Sequence changes in a minibinder against a Shimia DUF5333 protein

The target is a DUF5333 domain-containing protein from unclassified Shimia.

Target sequence: MKRLISAALLGSIVLAGGAGGASAKPSLREVEEIYEPLYWALVAFEIADACDSLEGRKLKGATDGWALVRKARSLGYSNEEIRAFLDSDEEKARMRARGDAYFKHKGASHENPETFCALGRAEMERNSQIGVYLRAK

Starting binder sequence: MDEEDKELEEVFKEASEEDFDEFAKEHPKYKNGASIIFPFVGSKDPKENYLKLMKEYKEFKEEKKKKQ

Predicted structure:
Amino acid sequence: MKRLISAALLGSIVLAGGAGGASAKPSLREVEEIYEPLYWALVAFEIADACDSLEGRKLKGATDGWALVRKARSLGYSNEEIRAFLDSDEEKARMRARGDAYFKHKGASHENPETFCALGRAEMERNSQIGVYLRAK
Amino acid sequence: MDEEDKELEEVFKEASEEDFDEFAKEHPKYKNGASIIFPFVGSKDPKENYLKLMKEYKEFKEEKKKKQ
Repeated sequence: MKRLISAALLGSIVLAGGAGGASAKPSLREVEEIYEPLYWALVAFEIADACDSLEGRKLKGATDGWALVRKARSLGYSNEEIRAFLDSDEEKARMRARGDAYFKHKGASHENPETFCALGRAEMERNSQIGVYLRAK
Repeated sequence: MDEEDKELEEVFKEASEEDFDEFAKEHPKYKNGASIIFPFVGSKDPKENYLKLMKEYKEFKEEKKKKQ
């Protein structure tokens, strides 16, 4: 038996050592003007994937994705920092968990795909930051 | 904003949601939301990935015109 404690948690990192000064700008996760729009777009597309009567506006998604990259660069983030954030399994899992909590709160469940359709239509009616990515088929 | 940024912005403005949806159906690597919002086509430079995406979209549109 491999002493499950070590193998299971090797991905857990204590970040206390960085002499703060090495990281003057926050992680992109903490930059709301990047993180929040990204989250809203991903949630919208997940609603569209789960609901057969809605679709995500794919061109808007690509256009806004590029705008977010440009904004991150204008805030001083390098291509490497942006790519590392987008490719991070930990950040993907965190964003998925936030999305799942939102769906549960709204009563949307994959066991009943129509609940995603109802959610998507409600967001469209509100003209929300999620709803702007959706359209009826 | 450099010349490539302006070029990419112009291509996005001229594109249509209907044609882009059809293009995405024909290209499985762009079917899901994350892969369309942040395409990865082999470059460390995010701009190059968007340029490649839009180049493929333009090629799709040209092929569609030839078949009409």

All structures and binding outcomes described here come from computation, and none has been measured.

Round 1. S16T adds a methyl group to a binder loop residue that only grazes the target's Leu59. Predicted binding is essentially unchanged from the starting design, which remains the current lead. Thr16 makes the same glancing contact, so the extra methyl probably finds little to bury.

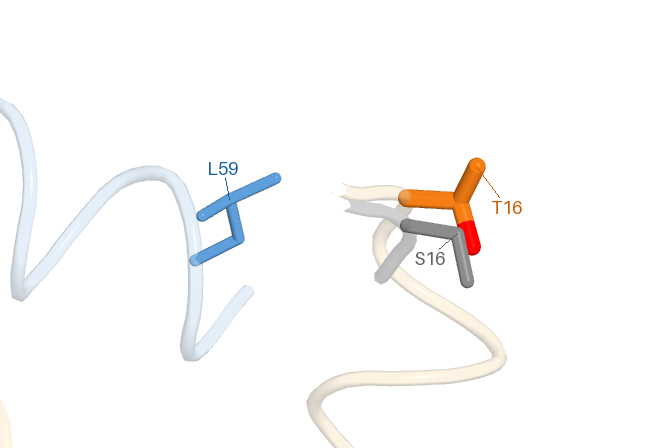
S16T beside the target's Leu59, with the old side chain gray, the new one orange and target residues blue, as in all close-ups. The close-ups each come from a single predicted structure, whose polar contacts are dashed; the text follows the consensus of the predictions, so the two can differ.

Round 2. M1E places an acid at the binder's N-terminus, where methionine brushes the target's Arg70. With this change, the model shows steady binding, and the lead is kept. Glu1 makes no lasting contact despite the nearby positive charge, perhaps because a chain end is too mobile to hold a salt bridge.

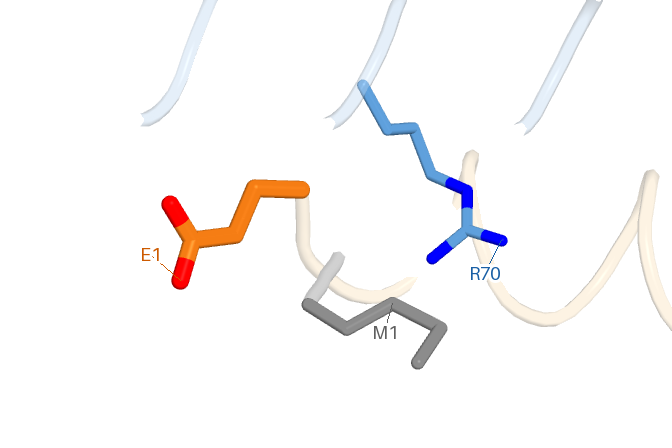
M1E with the target's Arg70.

Round 3. M1T/E17R/P46K alters the terminus and both flanks of the interface. Besides Met1 near the target's Arg70, it replaces Glu17 in binder helix 2, which lies against the target's Arg57 and Leu59 and hydrogen-bonds to the backbone from Lys58 to Lys60, and Pro46 in helix 3, which rests on the target's Val69 and Asn79. The predicted affinity trails that of the current lead by a wide margin. No reliable binding mode emerges. Arginine facing a basic target loop could be repelled, but the three changes cannot be separated here.

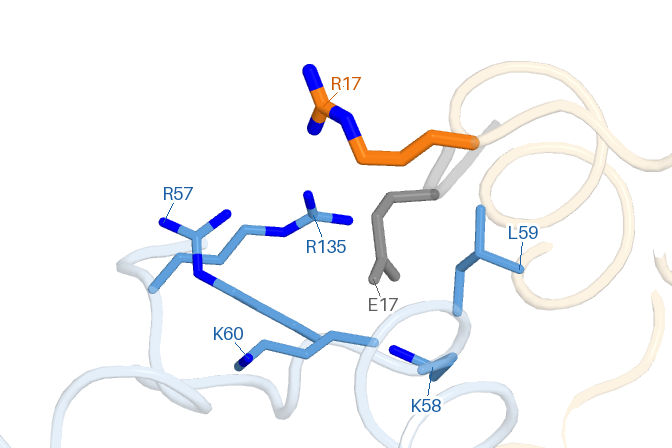
E17R with the target's Arg57 to Lys60 and Arg135.

Round 4. E17M removes the charge from the binder glutamate that hydrogen-bonds to the target's Lys58–Lys60 backbone. The variant behaves in the model as an equivalent of the current lead and is not adopted. Met17 only skims the target's Arg57, Leu59 and Arg135, while the binder's Asp21 trades its salt bridge with target Lys58 for a hydrogen bond to that residue's backbone. The glutamate's bonds thus appear dispensable in this design.

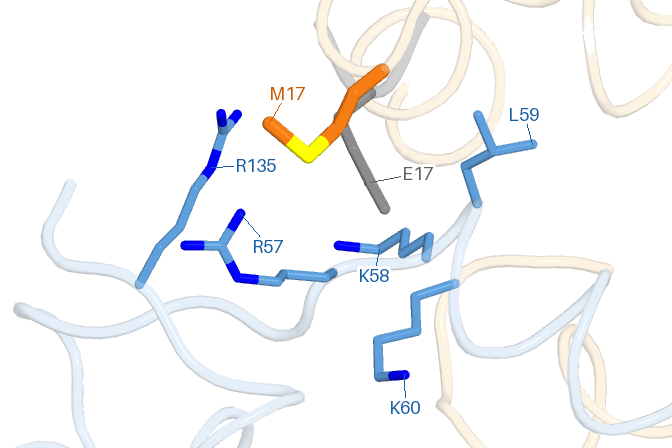
E17M with the target's Arg57 to Lys60 and Arg135.

Round 5. P46K, now alone, replaces the binder proline that sits against the target's Val69 and Asn79. The modelled interface is likely worse than that of the current lead. Lys46 lies along the target's Val69, Arg83 and Leu86 and forms a salt bridge with Asp87, so the new contacts do not explain the decline. A positive charge beside target Arg83 may cost more than the bridge returns. The loss is smaller than in round 3, suggesting that the other changes there contributed.

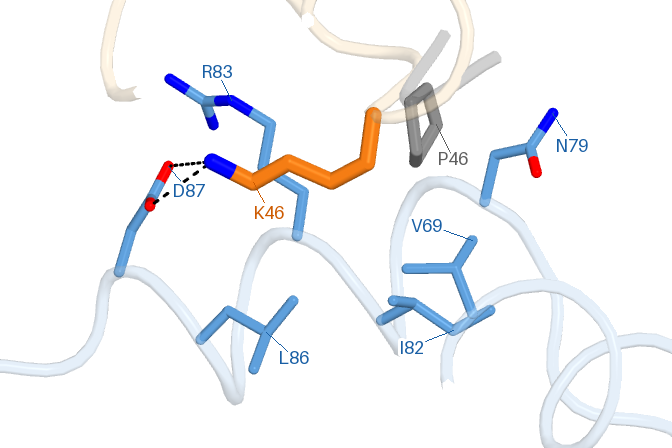
P46K with target residues including Val69, Asn79, Arg83, Leu86 and Asp87.

Round 6. F38H puts a smaller, more polar ring in the binder's central loop, where phenylalanine contacts the target's Leu38, Gly65, Val69 and Leu86. This variant is predicted to bind about as tightly as the current lead, which stays. His38 retains only the Leu86 contact. That so much packing can go at no evident cost is not explained by the contacts.

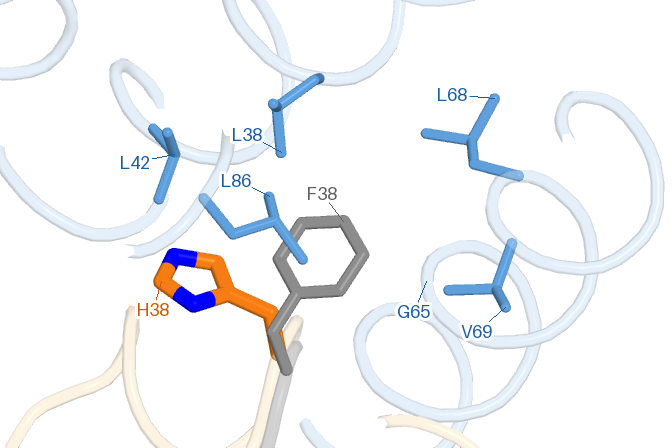
F38H with target residues including Leu38, Gly65, Val69 and Leu86.

Round 7. E17W/D21K/F38E replaces the binder's Glu17 at the target's basic loop, Asp21, which pairs with target Lys58 and Arg135, and Phe38 on the hydrophobic patch around target Val69. The computed verdict is binding greatly weakened relative to the current lead. The model cannot place the binder with confidence. Lysine facing basic residues and glutamate facing nonpolar ones are both plausible causes, as is the bulk of tryptophan, but none is isolated.

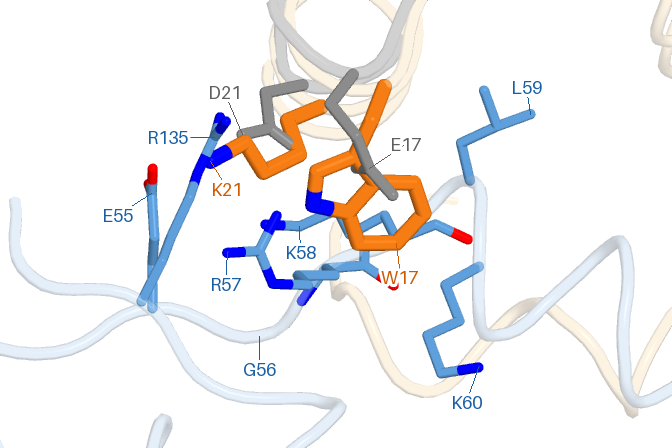
E17W/D21K overlaid on the earlier design's pose, with the target's Glu55 to Lys60 and Arg135.

Round 8. F20Y adds a hydroxyl to the ring in binder helix 2 that lies against the target's Lys58, Leu59 and Ala62. Introducing it gives tighter predicted binding, and the variant becomes the current lead. Tyr20 keeps Lys58 and Leu59 but leaves Ala62. In the binder's central loop, Ile36 gains a backbone hydrogen bond with target Ala62, Ile37 reaches target Leu38, and Phe40 meets target Leu86. No hydrogen bond appears for the hydroxyl itself, so the benefit may come from a reseating of that loop.

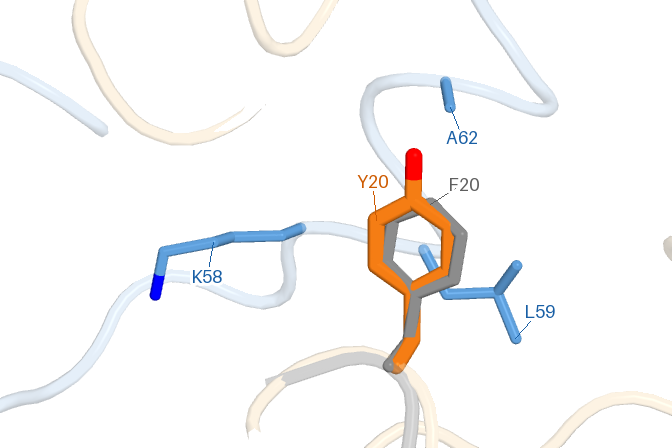
F20Y with the target's Lys58, Leu59 and Ala62.

Round 9. M1A/F12A/F40Y changes Met1 near the target's Arg70, Phe12 in binder helix 1, which covers the target's Leu59, Ala62, Thr63 and Trp66, and Phe40 on target Leu86. The expected affinity falls far short of the current lead's. None of the new residues holds a contact, and the binder's Leu8 loses target Trp66. Removing the broadly packed Phe12 ring is the most natural explanation, although it is not tested alone.

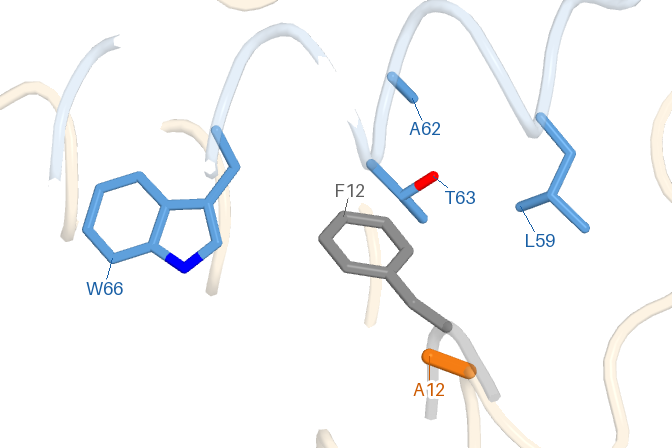
F12A with the target's Leu59, Ala62, Thr63 and Trp66.

Round 10. E9D/F40N/P46Q shortens the helix 1 acid paired with the target's Arg70 and puts amides in place of Phe40, on target Leu86, and Pro46, on target Val69 and Asn79. The variant behaves as an improved binder in the model and becomes the current lead, with F20Y retained. Asp9 keeps the salt bridge and adds a hydrogen bond to target Trp66, while Asn40 rests against target Arg83. Gln46 contacts the target's Ile82, hydrogen-bonds to Arg83 and makes a backbone hydrogen bond with Asn79. The binder's Glu17 also exchanges backbone bonds for salt bridges with target Arg57 and Arg135. Neutral amides may suit the Arg83 surface better than lysine does, but the gain belongs to the set as a whole.

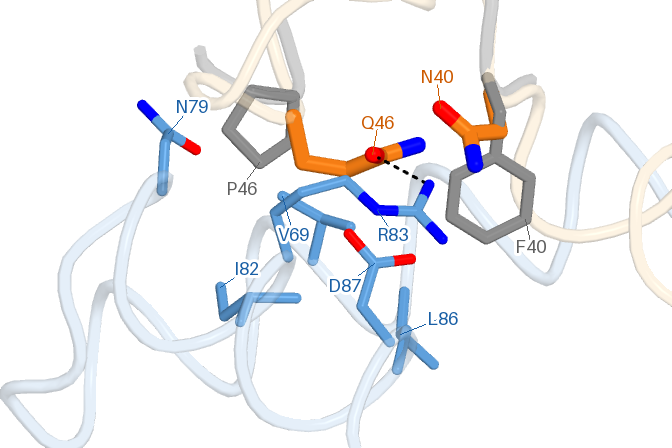
F40N/P46Q with target residues including Val69, Asn79, Ile82, Arg83 and Leu86.

Round 11. L8P/A34I/P39A replaces Leu8 in binder helix 1, which touches the target's Trp66, and two loop residues: Ala34, just within reach of target Leu42, and Pro39, which has a backbone hydrogen bond with target Arg83. The predicted interface is likely much worse than the current lead's. The binder shifts position. Pro8 still meets Trp66 and Ile34 reaches the target's Leu38 and Gly61, but Ala39 loses hold, as does the binder's Asp9 hydrogen bond. Adding proline to a helix and removing it from a loop could each disturb the binding geometry.

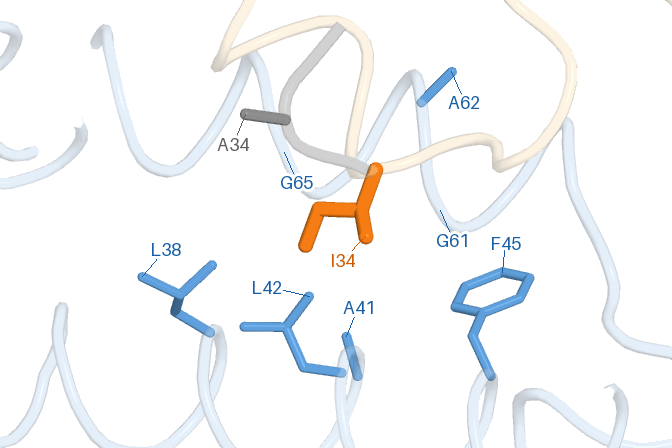
A34I with target residues including Leu38, Leu42 and Gly61, the old binder overlaid on the new pose.

Round 12. A34M lengthens the binder loop alanine that scarcely reaches the target's Leu42. The variant is expected to bind about as tightly as the current lead, which is retained. Met34 contacts the target's Leu42 and Leu86, so there seems to be room for a flexible side chain, but little reward for filling it.

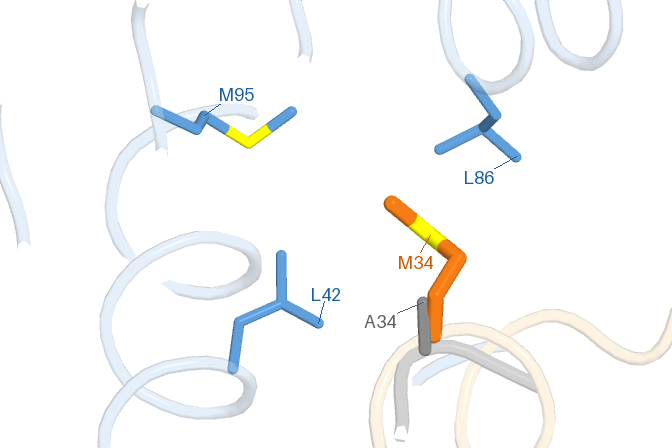
A34M with the target's Leu42, Leu86 and Met95.

Round 13. F12L/Y20W/F38Y exchanges three binder aromatics: Phe12 on the target's Ala62, Thr63 and Trp66, Tyr20 on its Lys58 and Leu59, and Phe38 on its Leu38, Gly65, Leu68, Val69 and Leu86. Computed binding is weakened relative to the current lead. Leu12 loses Ala62 and Trp20 picks it up, while Tyr38 gains Leu42 but leaves Gly65, Leu68 and Val69. The binder's Glu17 also loses its salt bridges. A poorer fit along the target helix is plausible, though histidine at position 38 gave up similar contacts without penalty.

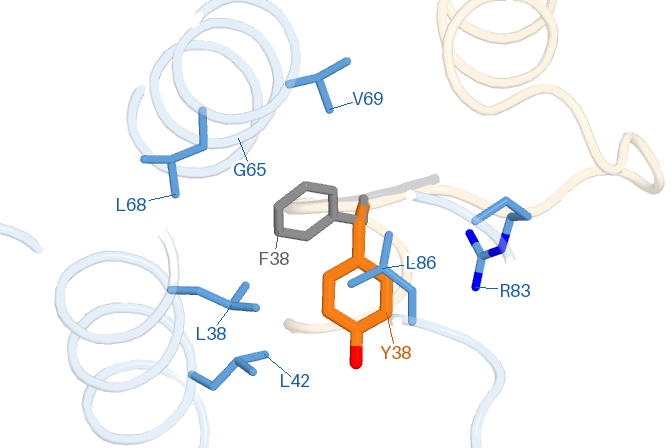
F38Y with target residues including Leu38, Leu42, Gly65, Leu68, Val69 and Leu86.

Round 14. S43L makes a binder loop position hydrophobic where serine has only marginal contact with the target's Arg83. With leucine introduced, predicted binding holds steady and the lead stays. Leu43 comes no closer to engaging Arg83, which suggests that this side chain faces mainly solvent.

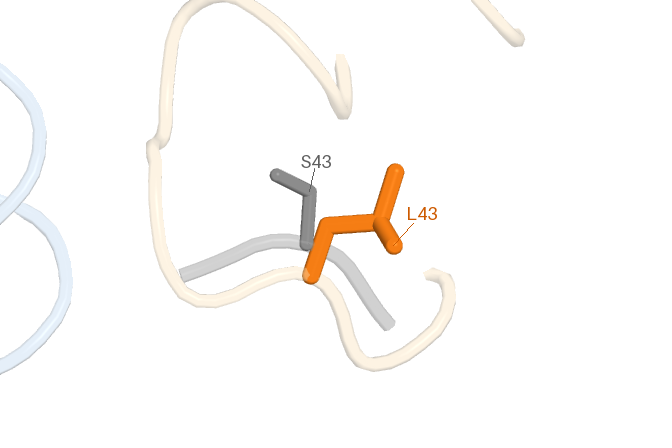
S43L, with no target residue near enough to be drawn.

Round 15. Y20I/K31D/I37V replaces the binder's Tyr20 on target Lys58 and Leu59, Lys31 at the fringe of target Lys58, and Ile37 on target Ala41, Leu42, Phe45 and Gly61. The modelled affinity roughly equals that of the current lead, and the changes are not carried forward. Ile20 keeps both partners, Asp31 forms a salt bridge with Lys58, and Val37 holds only Phe45 and Gly61. The new charge pair may offset the reduced packing and the loss of the binder's Glu17 salt bridges.

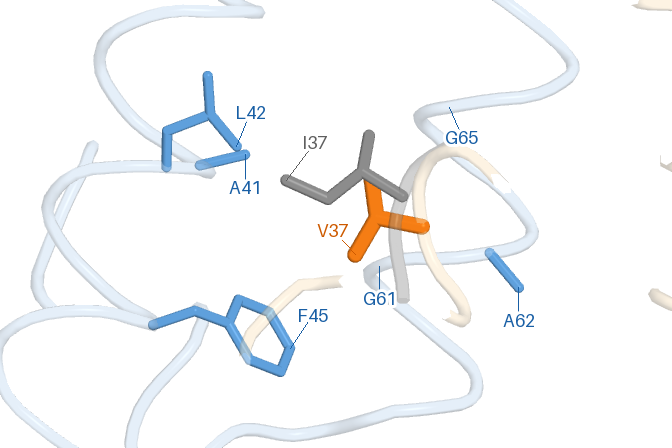
I37V with target residues including Ala41, Leu42, Phe45 and Gly61.

Round 16. L8K/D21Y/Q46W changes the binder's Leu8 on target Trp66, Asp21 paired with target Arg135, and Gln46 against target Asn79, Ile82 and Arg83. The variant behaves in the model as a severely compromised binder beside the current lead. It has no dependable placement on the target. Hydrophobic packing, a salt bridge and a side-chain hydrogen bond are all put at risk together, so the cause cannot be assigned.

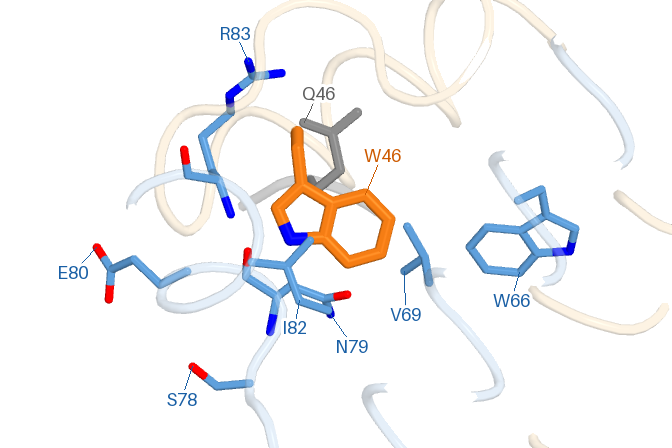
Q46W overlaid on the earlier design's pose, with target residues including Asn79, Ile82 and Arg83.

Round 17. E17K/A24L/Q46G reverses the binder charge paired with the target's Arg57 and Arg135, enlarges Ala24 at the edge of target Lys58, and removes the side chain that hydrogen-bonds to target Arg83. The computed interface is likely far worse than the current lead's. The model settles on no trustworthy complex. As in round 3, a positive residue at position 17 may be repelled, and glycine could also loosen binder helix 3.

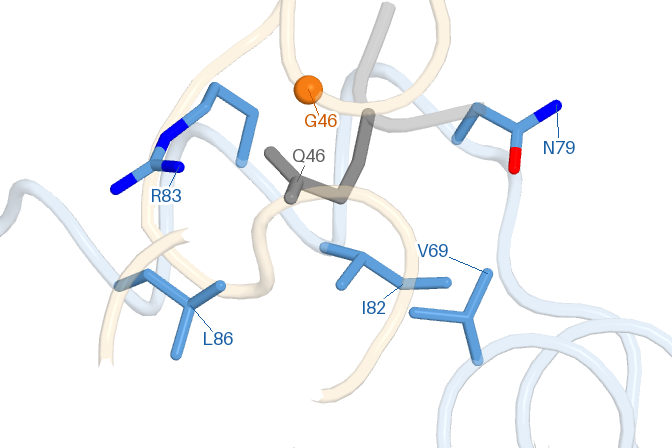
Q46G overlaid on the earlier design's pose, with the target's Val69, Asn79, Ile82, Arg83 and Leu86.

Round 18. S43E offers an acid at the binder serine that lightly brushes the target's Arg83. This variant is predicted to bind about as tightly as the current lead, which stands. Glu43 forms no salt bridge and, like leucine before it, seems too peripheral to matter.

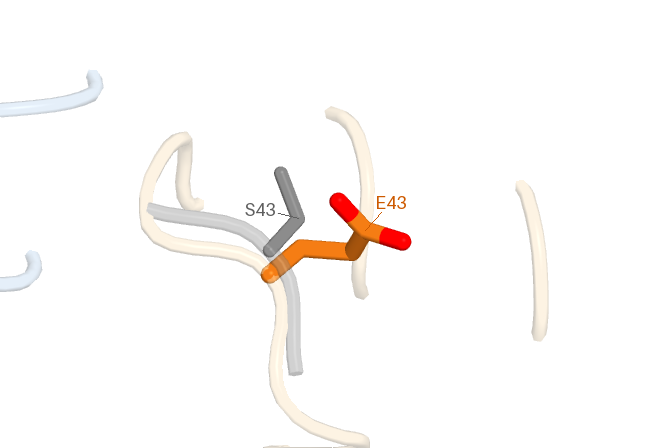
S43E, with no target residue within drawing range.

Round 19. A15E/I37L/P39S alters three binder loop residues: Ala15 on the target's Leu59, Ile37 on its Ala41, Leu42, Phe45 and Gly61, and Pro39, bonded through the backbone to its Arg83. Predicted binding is sharply weakened relative to the current lead. Glu15 barely meets Leu59, Leu37 contacts only target Gly65, and Ser39 loses the hydrogen bond. The binder's Phe12 also leaves target Ala62 and Trp66. The central loop may depend on proline's rigidity and a β-branched residue at position 37, although neither is tested separately.

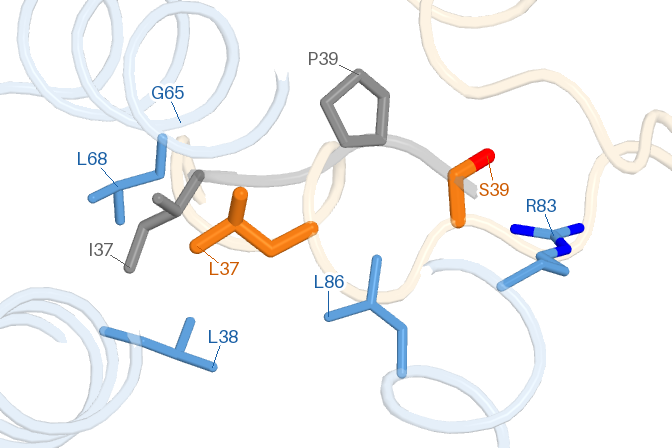
I37L/P39S with the target's Leu38, Gly65, Leu68, Arg83 and Leu86, the old binder overlaid on the new pose.

The best design overall is that of round 10, carrying E9D/F20Y/F40N/P46Q. It is predicted to bind far better than the starting design, and its interface is modelled with confidence.

Final binder sequence: MDEEDKELDEVFKEASEEDYDEFAKEHPKYKNGASIIFPNVGSKDQKENYLKLMKEYKEFKEEKKKKQ

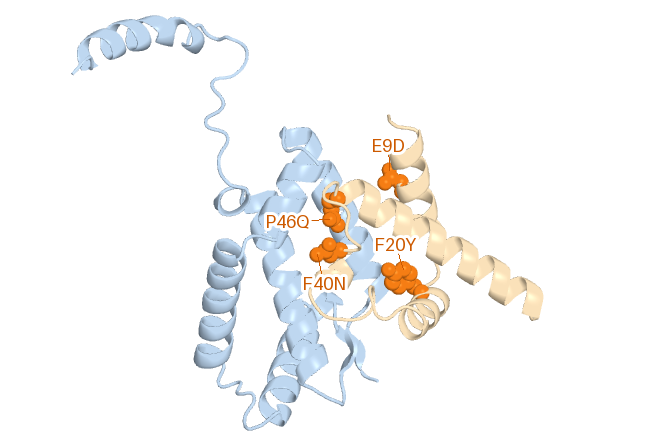
The final complex, with the target pale blue, the binder pale orange and side chains that differ from the start as orange spheres.

The predictions favor a binder that covers the target's hydrophobic surface from Leu59 to Val69 and meets the surrounding arginines with acids or amides. On the binder, Leu8 and Phe12 supply nonpolar packing around target Trp66, and Tyr50 hydrogen-bonds to the backbone there. Tyrosine is preferred to phenylalanine at position 20, against target Lys58 and Leu59. Binder Ile36, Ile37 and Phe38 cover the patch that includes target Phe45, Leu42 and Leu86, with Pro39 beside them, although position 38 tolerates histidine. At the margins, the favored design has binder acids at position 9 for target Arg70 and at 17 and 21 for target Arg135, with 17 also accepting methionine in the starting design. Its amides at 40 and 46 face target Arg83.

The clearest single change to avoid is lysine at binder position 46. Evidence from combined changes also argues against positive charge at 17 or 21, an acid at 38, a smaller residue at 12, proline or lysine at 8, tryptophan or glycine at 46, and loss of Pro39. The lone substitutions tried at positions 1, 16, 34 and 43 offer no predicted gain.